The target was an anti-sigma regulatory factor from Cyanophyceae.

Target sequence: MPKHYHLSVNSDLNNLPKVLDWFQQLHPTRVAEQEWLECQIALAEGFTNAVSHAHQSLPPTTPIQLELGIELDHVEIRIWDQGPTFDLRQYLQHHPTFPSQDMGGGRGLLLINRIADNVQYRRIDNCQNCLSIVKYLSLNEPIH

Starting nanobody, numbered sequentially rather than by an antibody scheme: EVQLVESGGGLVQAGGSLRLSCVASGIGANLDYMAWYRQPPGNERDWVATIYDSLTLYADSVKGRFTVSRDNAKNTLYLQMNSLEPEDTATYYCWDGEYDIWGQGTLVTVSS

Backbone model:
Amino acid sequence: MPKHYHLSVNSDLNNLPKVLDWFQQLHPTRVAEQEWLECQIALAEGFTNAVSHAHQSLPPTTPIQLELGIELDHVEIRIWDQGPTFDLRQYLQHHPTFPSQDMGGGRGLLLINRIADNVQYRRIDNCQNCLSIVKYLSLNEPIH
Amino acid sequence: EVQLVESGGGLVQAGGSLRLSCVASGIGANLDYMAWYRQPPGNERDWVATIYDSLTLYADSVKGRFTVSRDNAKNTLYLQMNSLEPEDTATYYCWDGEYDIWGQGTLVTVSS
């Protein structure tokens, strides 16, 4: 059965430890610690992007919604922000290789793209964007 | 481009200690997301420890014996290895997780 979890926090980097603690407490025992850490890193970078870039001009009380879907063979992390639209696909195409020192918040998006099996950033309803991060898991048991 | 150079490997008796160093250099070098891996002779590379921002994580086989740390002023990542066992014999590699770059490795041999 898929499991789904949700957390809402204000747009404040001081909430990053709370976000990471929430994610770590949901770690399924069948997922290797290193794989879960990679997902946790992607979450950290995505949350930081939402606070520092997407919500740059918004009040810090503007909420960021976090969702975690845990399936047998993959996890999906969704990070909802209320910022302006951004074309992630175009950004990644123009920055496909080794980042330079002029990559402020964009550095994190490149790292997410390298960690994840699928990354999408979609404008949903003129009010919100959703960053979707999908990571397939290595199985610890022979489940095929 | 970023480069990593490991040092501090050598021969040590079981129960002994070593400290490995990994110096990061080049434009854009930082220690925000780093790890240690090891490759025992004739085997695949195994994960040992990771440091990401303030988070540290260790493989079960080294918990309590190994400690990862860094000195950002020197751009140097460390691996303190205590209570070494012959099974810890391997070439140890530093990895930069931000750039996906490996060092050349430093050999650790633990004799019984």

Everything said here about binding, structures and outcomes alike, comes from computational prediction and was not measured.

## Variant 1: Asp100→Ser

Asp100, in the binder's CDR3 loop, rested against the target's Arg114. Changing it to serine was strongly disfavored by the calculation, and the starting design remained the template, the design on which the next change was made.

The variant could not be placed reliably on the target. Serine is shorter and uncharged, so it may have given up a useful attraction to the positive arginine.

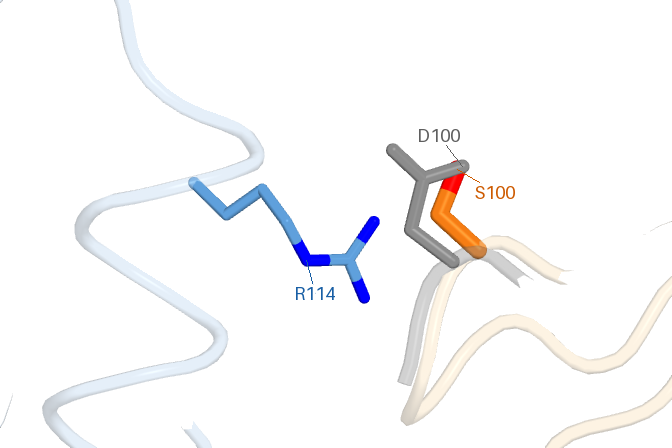
Asp100→Ser beside target Arg114, with the old side chain in gray, the new one in orange and the target in blue. Throughout, dashed lines are the polar contacts of just the one model drawn; only those that persist from model to model count as bonds in the text.

## Variant 2: Leu57→Lys

In CDR2, Leu57 touched the target's Glu33 and Leu37 before being changed to lysine. The calculation strongly favored this variant, which became the template.

Lys57 kept the contact with Leu37 but not with Glu33, and elsewhere the binder's Tyr99 gained a hydrogen bond to target Arg107. Lysine's hydrocarbon stem can lie against a leucine while its charged tip stays in water, but these contacts do not readily explain so large a gain.

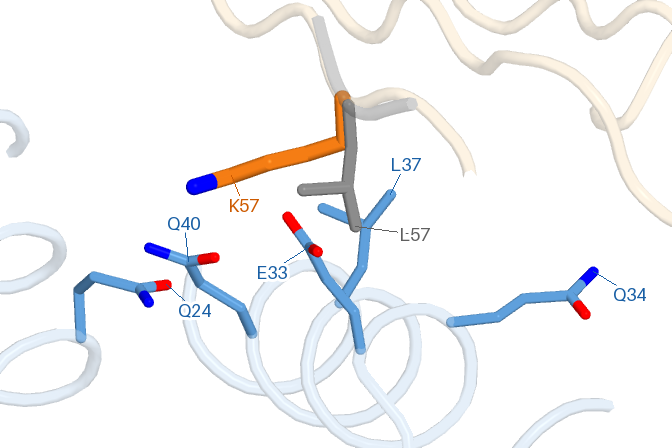
Leu57→Lys with target Gln24, Glu33, Gln34, Leu37 and Gln40.

## Variant 3: Glu98→Phe

Glu98 in CDR3 formed a salt bridge with target Arg107 and a backbone hydrogen bond to target Arg114. Phenylalanine in its place was favored, and it joined Lys57 in the template.

The backbone bond survived, and the ring lay against the target's Glu45, Arg107 and Leu111. The binder's Asp32 picked up a salt bridge with Arg107, while Tyr99 lost its hydrogen bond to that residue. Covering Leu111 and removing a negative charge near Glu45 probably outweighed the losses.

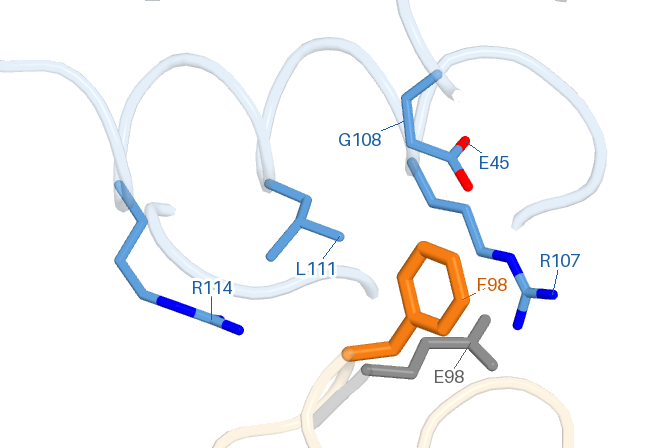
Glu98→Phe among target Glu45, Arg107, Leu111 and Arg114.

## Variant 4: Lys57→Ile

In the updated template, Lys57 touched target Leu37 and hydrogen-bonded to target Gln24. The calculation was essentially indifferent to replacing it with isoleucine, so lysine stayed.

Ile57 lacked the hydrogen bond but contacted the target's Glu33, Gln34 and Leu37, perhaps an even trade. A positive charge was apparently not required here, and why leucine had fared so much worse remained unclear.

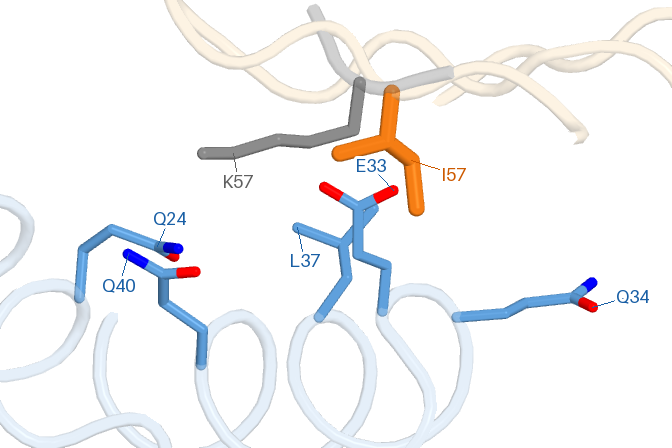
Lys57→Ile next to target Gln24, Glu33, Gln34 and Leu37.

## Variant 5: Thr50→Asn and Asp100→Leu

This variant put asparagine in place of CDR2's Thr50, which lay against target Leu37, and leucine in place of CDR3's Asp100, which now touched the target's Phe98. The pair was heavily disfavored and was dropped.

No dependable model of the complex emerged. One change brought a polar amide beside a leucine and the other removed a negative charge, but this variant alone could not separate their effects.

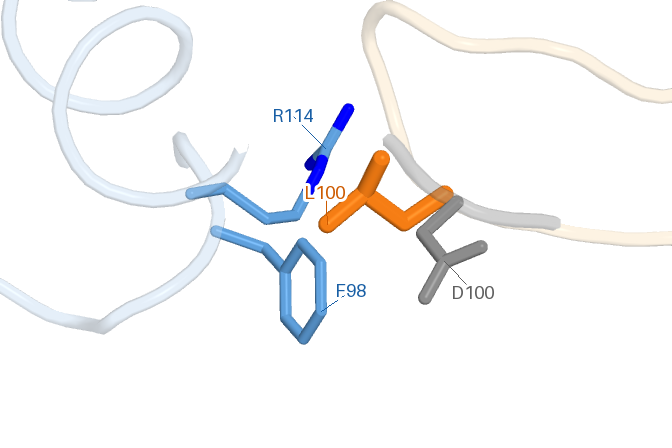
Asp100→Leu laid onto the template's pose, with target Phe98 and Arg114.

## Variant 6: Tyr52→Ser

Tyr52 in CDR2 covered the target's helical residues Ile41, Ala44 and Glu45, and hydrogen-bonded to Glu45. Shrinking it to serine was disfavored by a wide margin.

Ser52 only grazed Ile41, and the binder shifted. Its Gly97 lost a backbone hydrogen bond to target Arg114, and its Phe98 left target Glu45 and Arg107 while reaching Leu110. New contacts from binder Trp47 to target Gln34 and from binder Leu55 to Ile41 did not compensate. The tyrosine probably helped set the position of the whole nanobody.

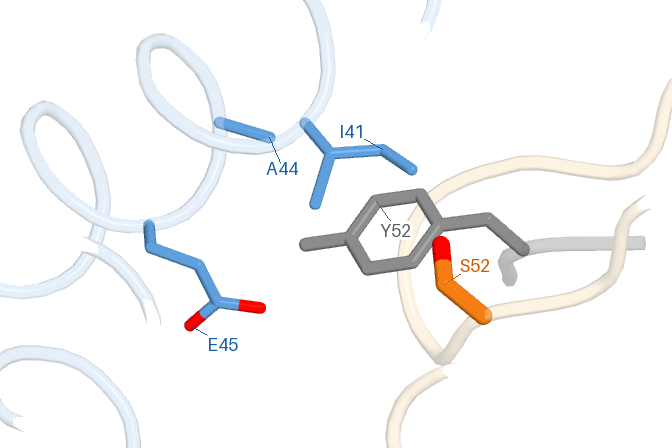
Tyr52→Ser facing target Ile41, Ala44 and Glu45.

## Variant 7: Tyr33→Arg

Arginine replaced Tyr33, a CDR1 residue that sat against the target's Ile41 and Leu111. The calculation strongly disfavored the change.

It gave no trustworthy binding arrangement. Both target residues are hydrophobic, and a flexible, charged side chain was likely a poor substitute for the ring that had covered them.

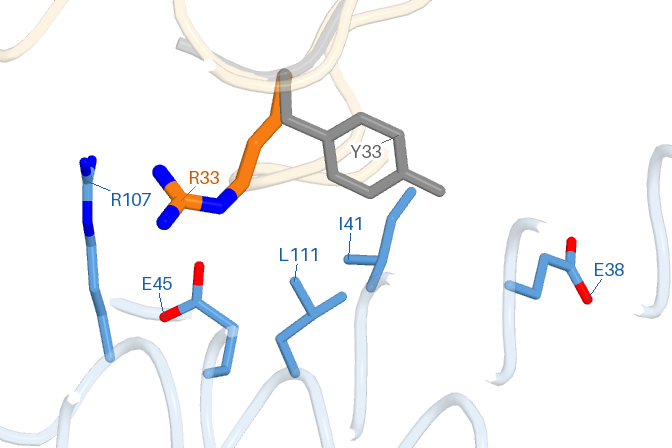
Tyr33→Arg overlaid on the template's pose, near target Glu38, Ile41, Glu45 and Leu111.

## Variant 8: Tyr99→Phe

Tyr99 in CDR3 leaned on Pro99 in a target loop. Removing its hydroxyl by a change to phenylalanine was neither favored nor disfavored, and the template kept tyrosine.

Phe99 made the same contact with the proline, suggesting that the ring did the work in this template.

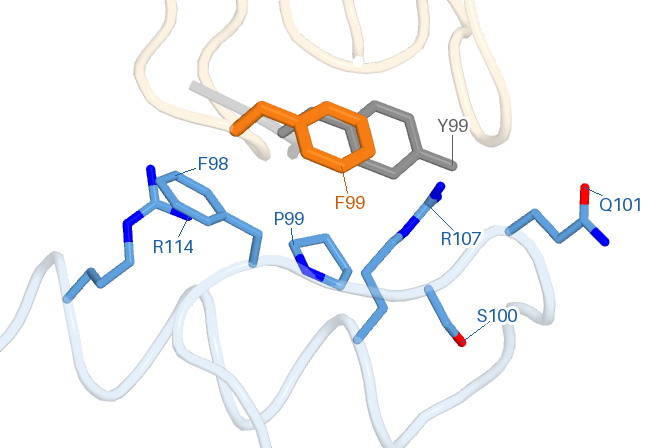
Tyr99→Phe alongside target Phe98, Pro99 and Arg107.

## Variant 9: Phe98→Trp

The binder's Phe98, which touched target Glu45, Arg107 and Leu111 and made a backbone hydrogen bond to Arg114, was enlarged to tryptophan. The two came out about level in the calculation, so phenylalanine was retained.

Trp98 preserved those interactions and also reached target Gly108. The site seemed to have room for a larger aromatic ring without rewarding it.

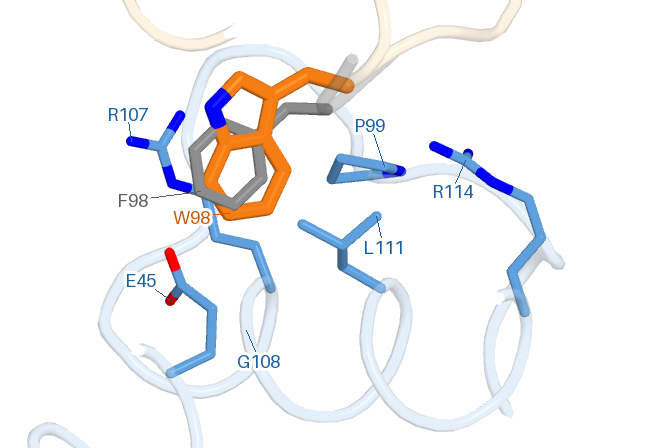
Phe98→Trp with target Glu45, Arg107, Gly108, Leu111 and Arg114.

## Variant 10: Tyr33→Asn and Leu55→Ile

The binder's Tyr33, lying over target Ile41 and Leu111, became asparagine, while CDR2's Leu55, which just brushed target Leu37 and Gln40, became isoleucine. Together the changes were sharply disfavored.

The binder's position became uncertain. Losing the ring over a hydrophobic patch seemed the likelier cause, although neither change was tried alone.

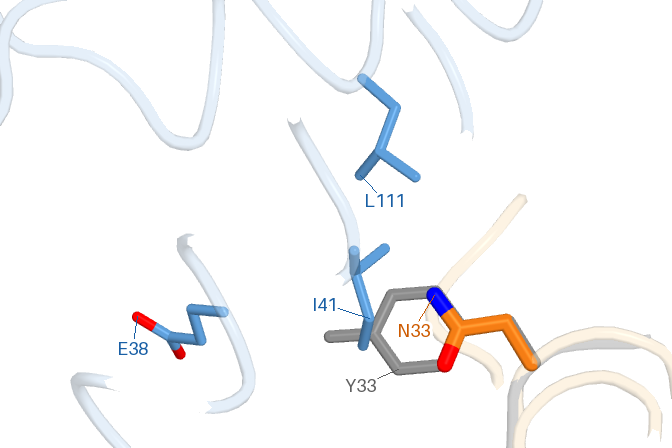
Tyr33→Asn laid onto the template's pose, with target Glu38, Ile41 and Leu111.

## Variant 11: Tyr52→Leu

Leucine was tried in place of the binder's Tyr52, which spanned target Ile41, Ala44 and Glu45. This was strongly disfavored by the calculation.

The variant found no convincing fit. Leucine is hydrophobic but has neither tyrosine's reach nor a hydroxyl for Glu45. Taken with the serine result, this suggested that neither a small polar group nor an aliphatic side chain was enough.

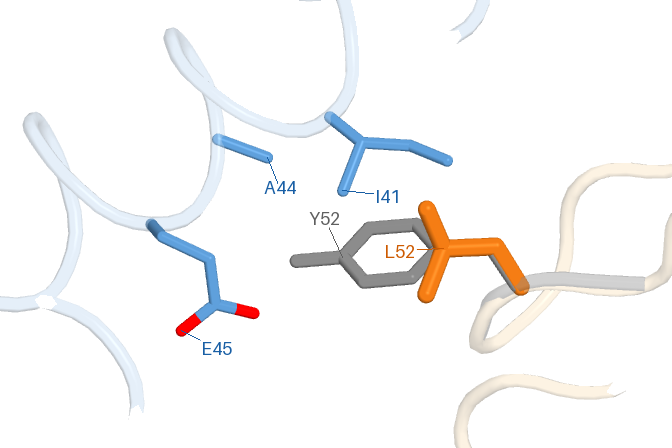
Tyr52→Leu superimposed on the template's pose, beside target Ile41, Ala44 and Glu45.

## Variant 12: Tyr33→Phe

This change took only the hydroxyl from the binder's Tyr33, leaving the ring that met target Ile41 and Leu111. The calculation disfavored it, and tyrosine stayed.

Phe33 touched the same residues, so the contacts did not explain the loss. The hydroxyl may have suited the polar surroundings near target Glu38, though no hydrogen bond was identified there.

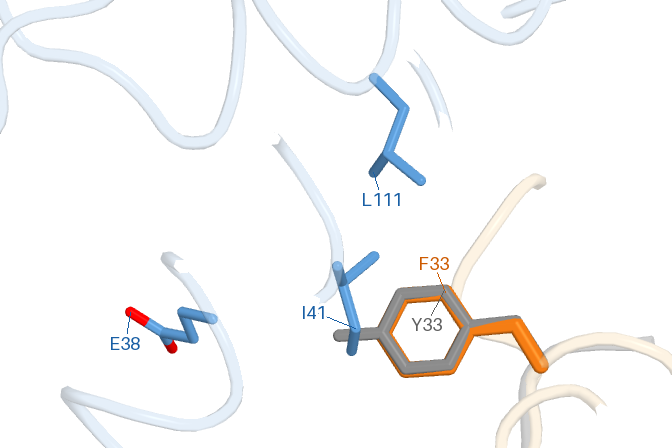
Tyr33→Phe with target Glu38, Ile41 and Leu111.

## Variant 13: Thr50→Asn

The binder's Thr50, in contact with target Leu37, was changed to asparagine again, now on its own. The variant was heavily disfavored.

With no reliable placement of the binder, this change alone reproduced the outcome of variant 5, leaving the effect of Asp100→Leu unknown. Threonine's compact shape and methyl group probably suited the leucine better than an amide did.

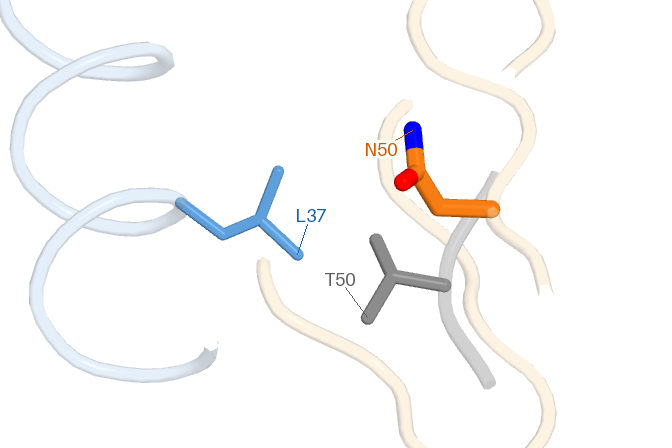
Thr50→Asn next to target Leu37.

## Variant 14: Asp32→Tyr

Asp32 in CDR1 held a salt bridge with target Arg107. A tyrosine there was disfavored by the calculation and was not kept.

Tyr32 made only glancing contact with target Glu45. The likely cost was giving up a charge pair for a ring that found little to cover.

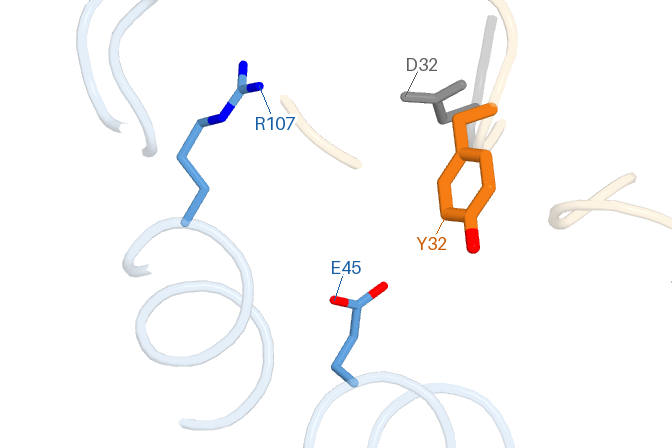
Asp32→Tyr near target Glu45 and Arg107.

## Variant 15: Tyr33→Trp

The binder's Tyr33, the partner of target Ile41 and Leu111, was exchanged for the larger tryptophan. The calculation disfavored this by a large margin.

Trp33 kept both partners and added target Ile115, but the binder's Phe98 lost contact with target Glu45. The bulkier ring may have disturbed the fit of its neighbors, a reminder that touching more of a target need not improve predicted binding.

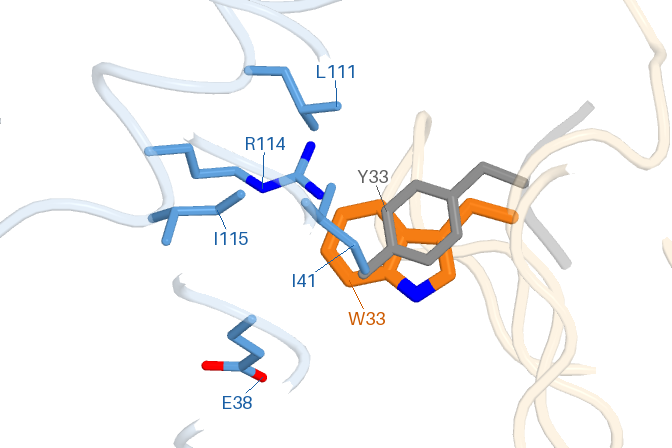
Tyr33→Trp among target Glu38, Ile41, Leu111 and Ile115.

## Variant 16: Gly97→Trp

Gly97 in CDR3 made a backbone hydrogen bond to target Arg114. Putting tryptophan there proved strongly disfavored.

The complex could no longer be modelled with confidence. Glycine lets a backbone approach closely and bend in unusual ways, and a large side chain plausibly prevented one or both.

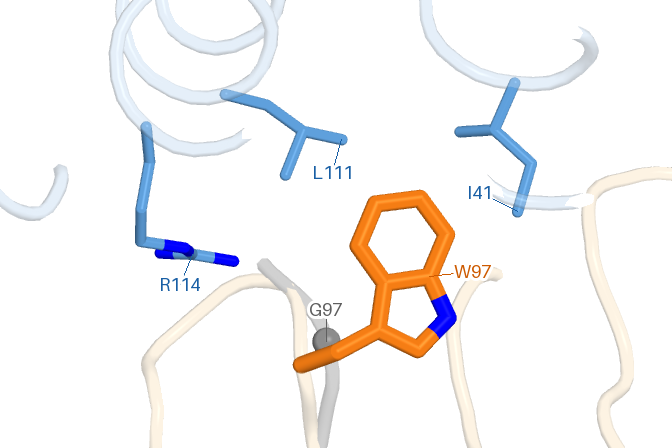
Gly97→Trp laid onto the template's pose, with target Ile41, Leu111 and Arg114.

## Variant 17: Tyr33→Glu

Glutamate took the place of the binder's Tyr33 over target Ile41 and Leu111. The calculation sharply disfavored it, leaving the template unchanged.

No well-defined binding position was found. A carboxylate is costly to bury against hydrophobic residues, and target Glu38 may have repelled it. Since arginine had also fared badly, the missing ring probably mattered more than the sign of the charge.

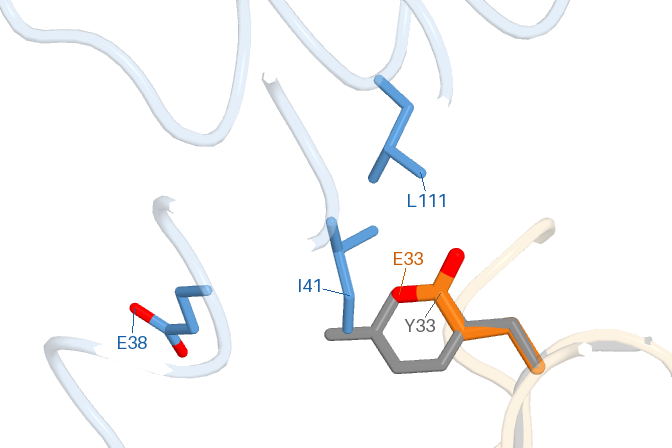
Tyr33→Glu overlaid on the template's pose, near target Glu38, Ile41 and Leu111.

## Variant 18: Gly28→Tyr and Asn30→Asp

In CDR1, Gly28 lay at the edge of contact with target Gln101, and Asn30 only skimmed target Arg107. Changing them to tyrosine and aspartate, respectively, was favored by the calculation, and both entered the template.

Tyr28 settled against the target's Phe98, and Asp30 formed a salt bridge with Arg107. The binder's Tyr99 traded target Pro99 for target Phe98 and a hydrogen bond to Arg107, while its Asp100 regained contact with target Arg114. Turning marginal contacts into aromatic packing and a charge pair probably helped, but neither change could be credited separately.

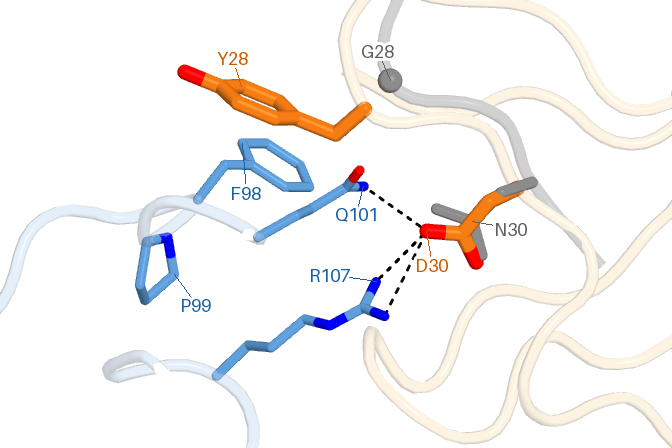
Gly28→Tyr and Asn30→Asp with target Phe98, Pro99, Gln101 and Arg107.

## The final design

The best design was variant 18, which carried Gly28→Tyr, Asn30→Asp, Leu57→Lys and Glu98→Phe. The calculation strongly favored it over the starting nanobody, and its interface was predicted with confidence.

Final sequence: EVQLVESGGGLVQAGGSLRLSCVASGIYADLDYMAWYRQPPGNERDWVATIYDSLTKYADSVKGRFTVSRDNAKNTLYLQMNSLEPEDTATYYCWDGFYDIWGQGTLVTVSS

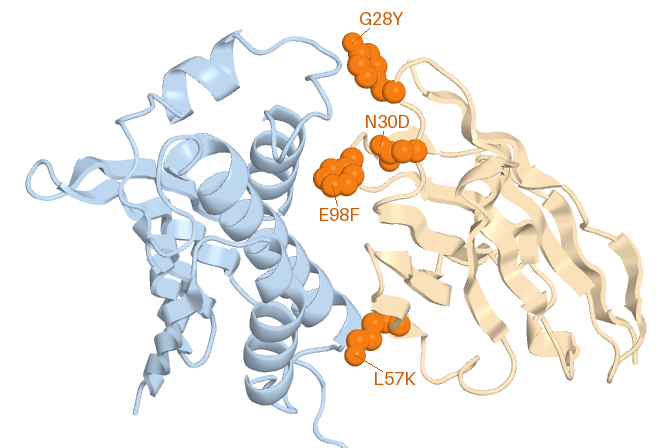
The whole final complex, with the target in pale blue, the binder in pale orange and the side chains that differ from the start as orange spheres.

## What this target wants from a binder

The predictions favored aromatic rings of the right size over the target's helical surface around Ile41, Ala44, Glu45 and Leu111. On the binder, that meant tyrosine at 33, tyrosine at 52 with its hydrogen bond to Glu45, and phenylalanine or tryptophan at 98. Against target Leu37, they preferred threonine to asparagine at 50, and lysine or isoleucine at 57.

Around the target's arginines, the favored design placed Asp30 and Asp32 by Arg107, and Asp100 and the backbone of Gly97 by Arg114. Its Tyr28, Tyr99 and Ile101 gathered on the target's loop residue Phe98. Framework residues Tyr37 and Trp47 met target Gln34, and Lys63 paired with target Glu33, though these positions were never varied.

The predictions argued against putting charge or extra bulk at binder position 33, shortening Tyr52, crowding Gly97, or giving up the acids at 32 and 100. They favored preserving that core and seeking gains around it, with side chains matched to the nearby target surface.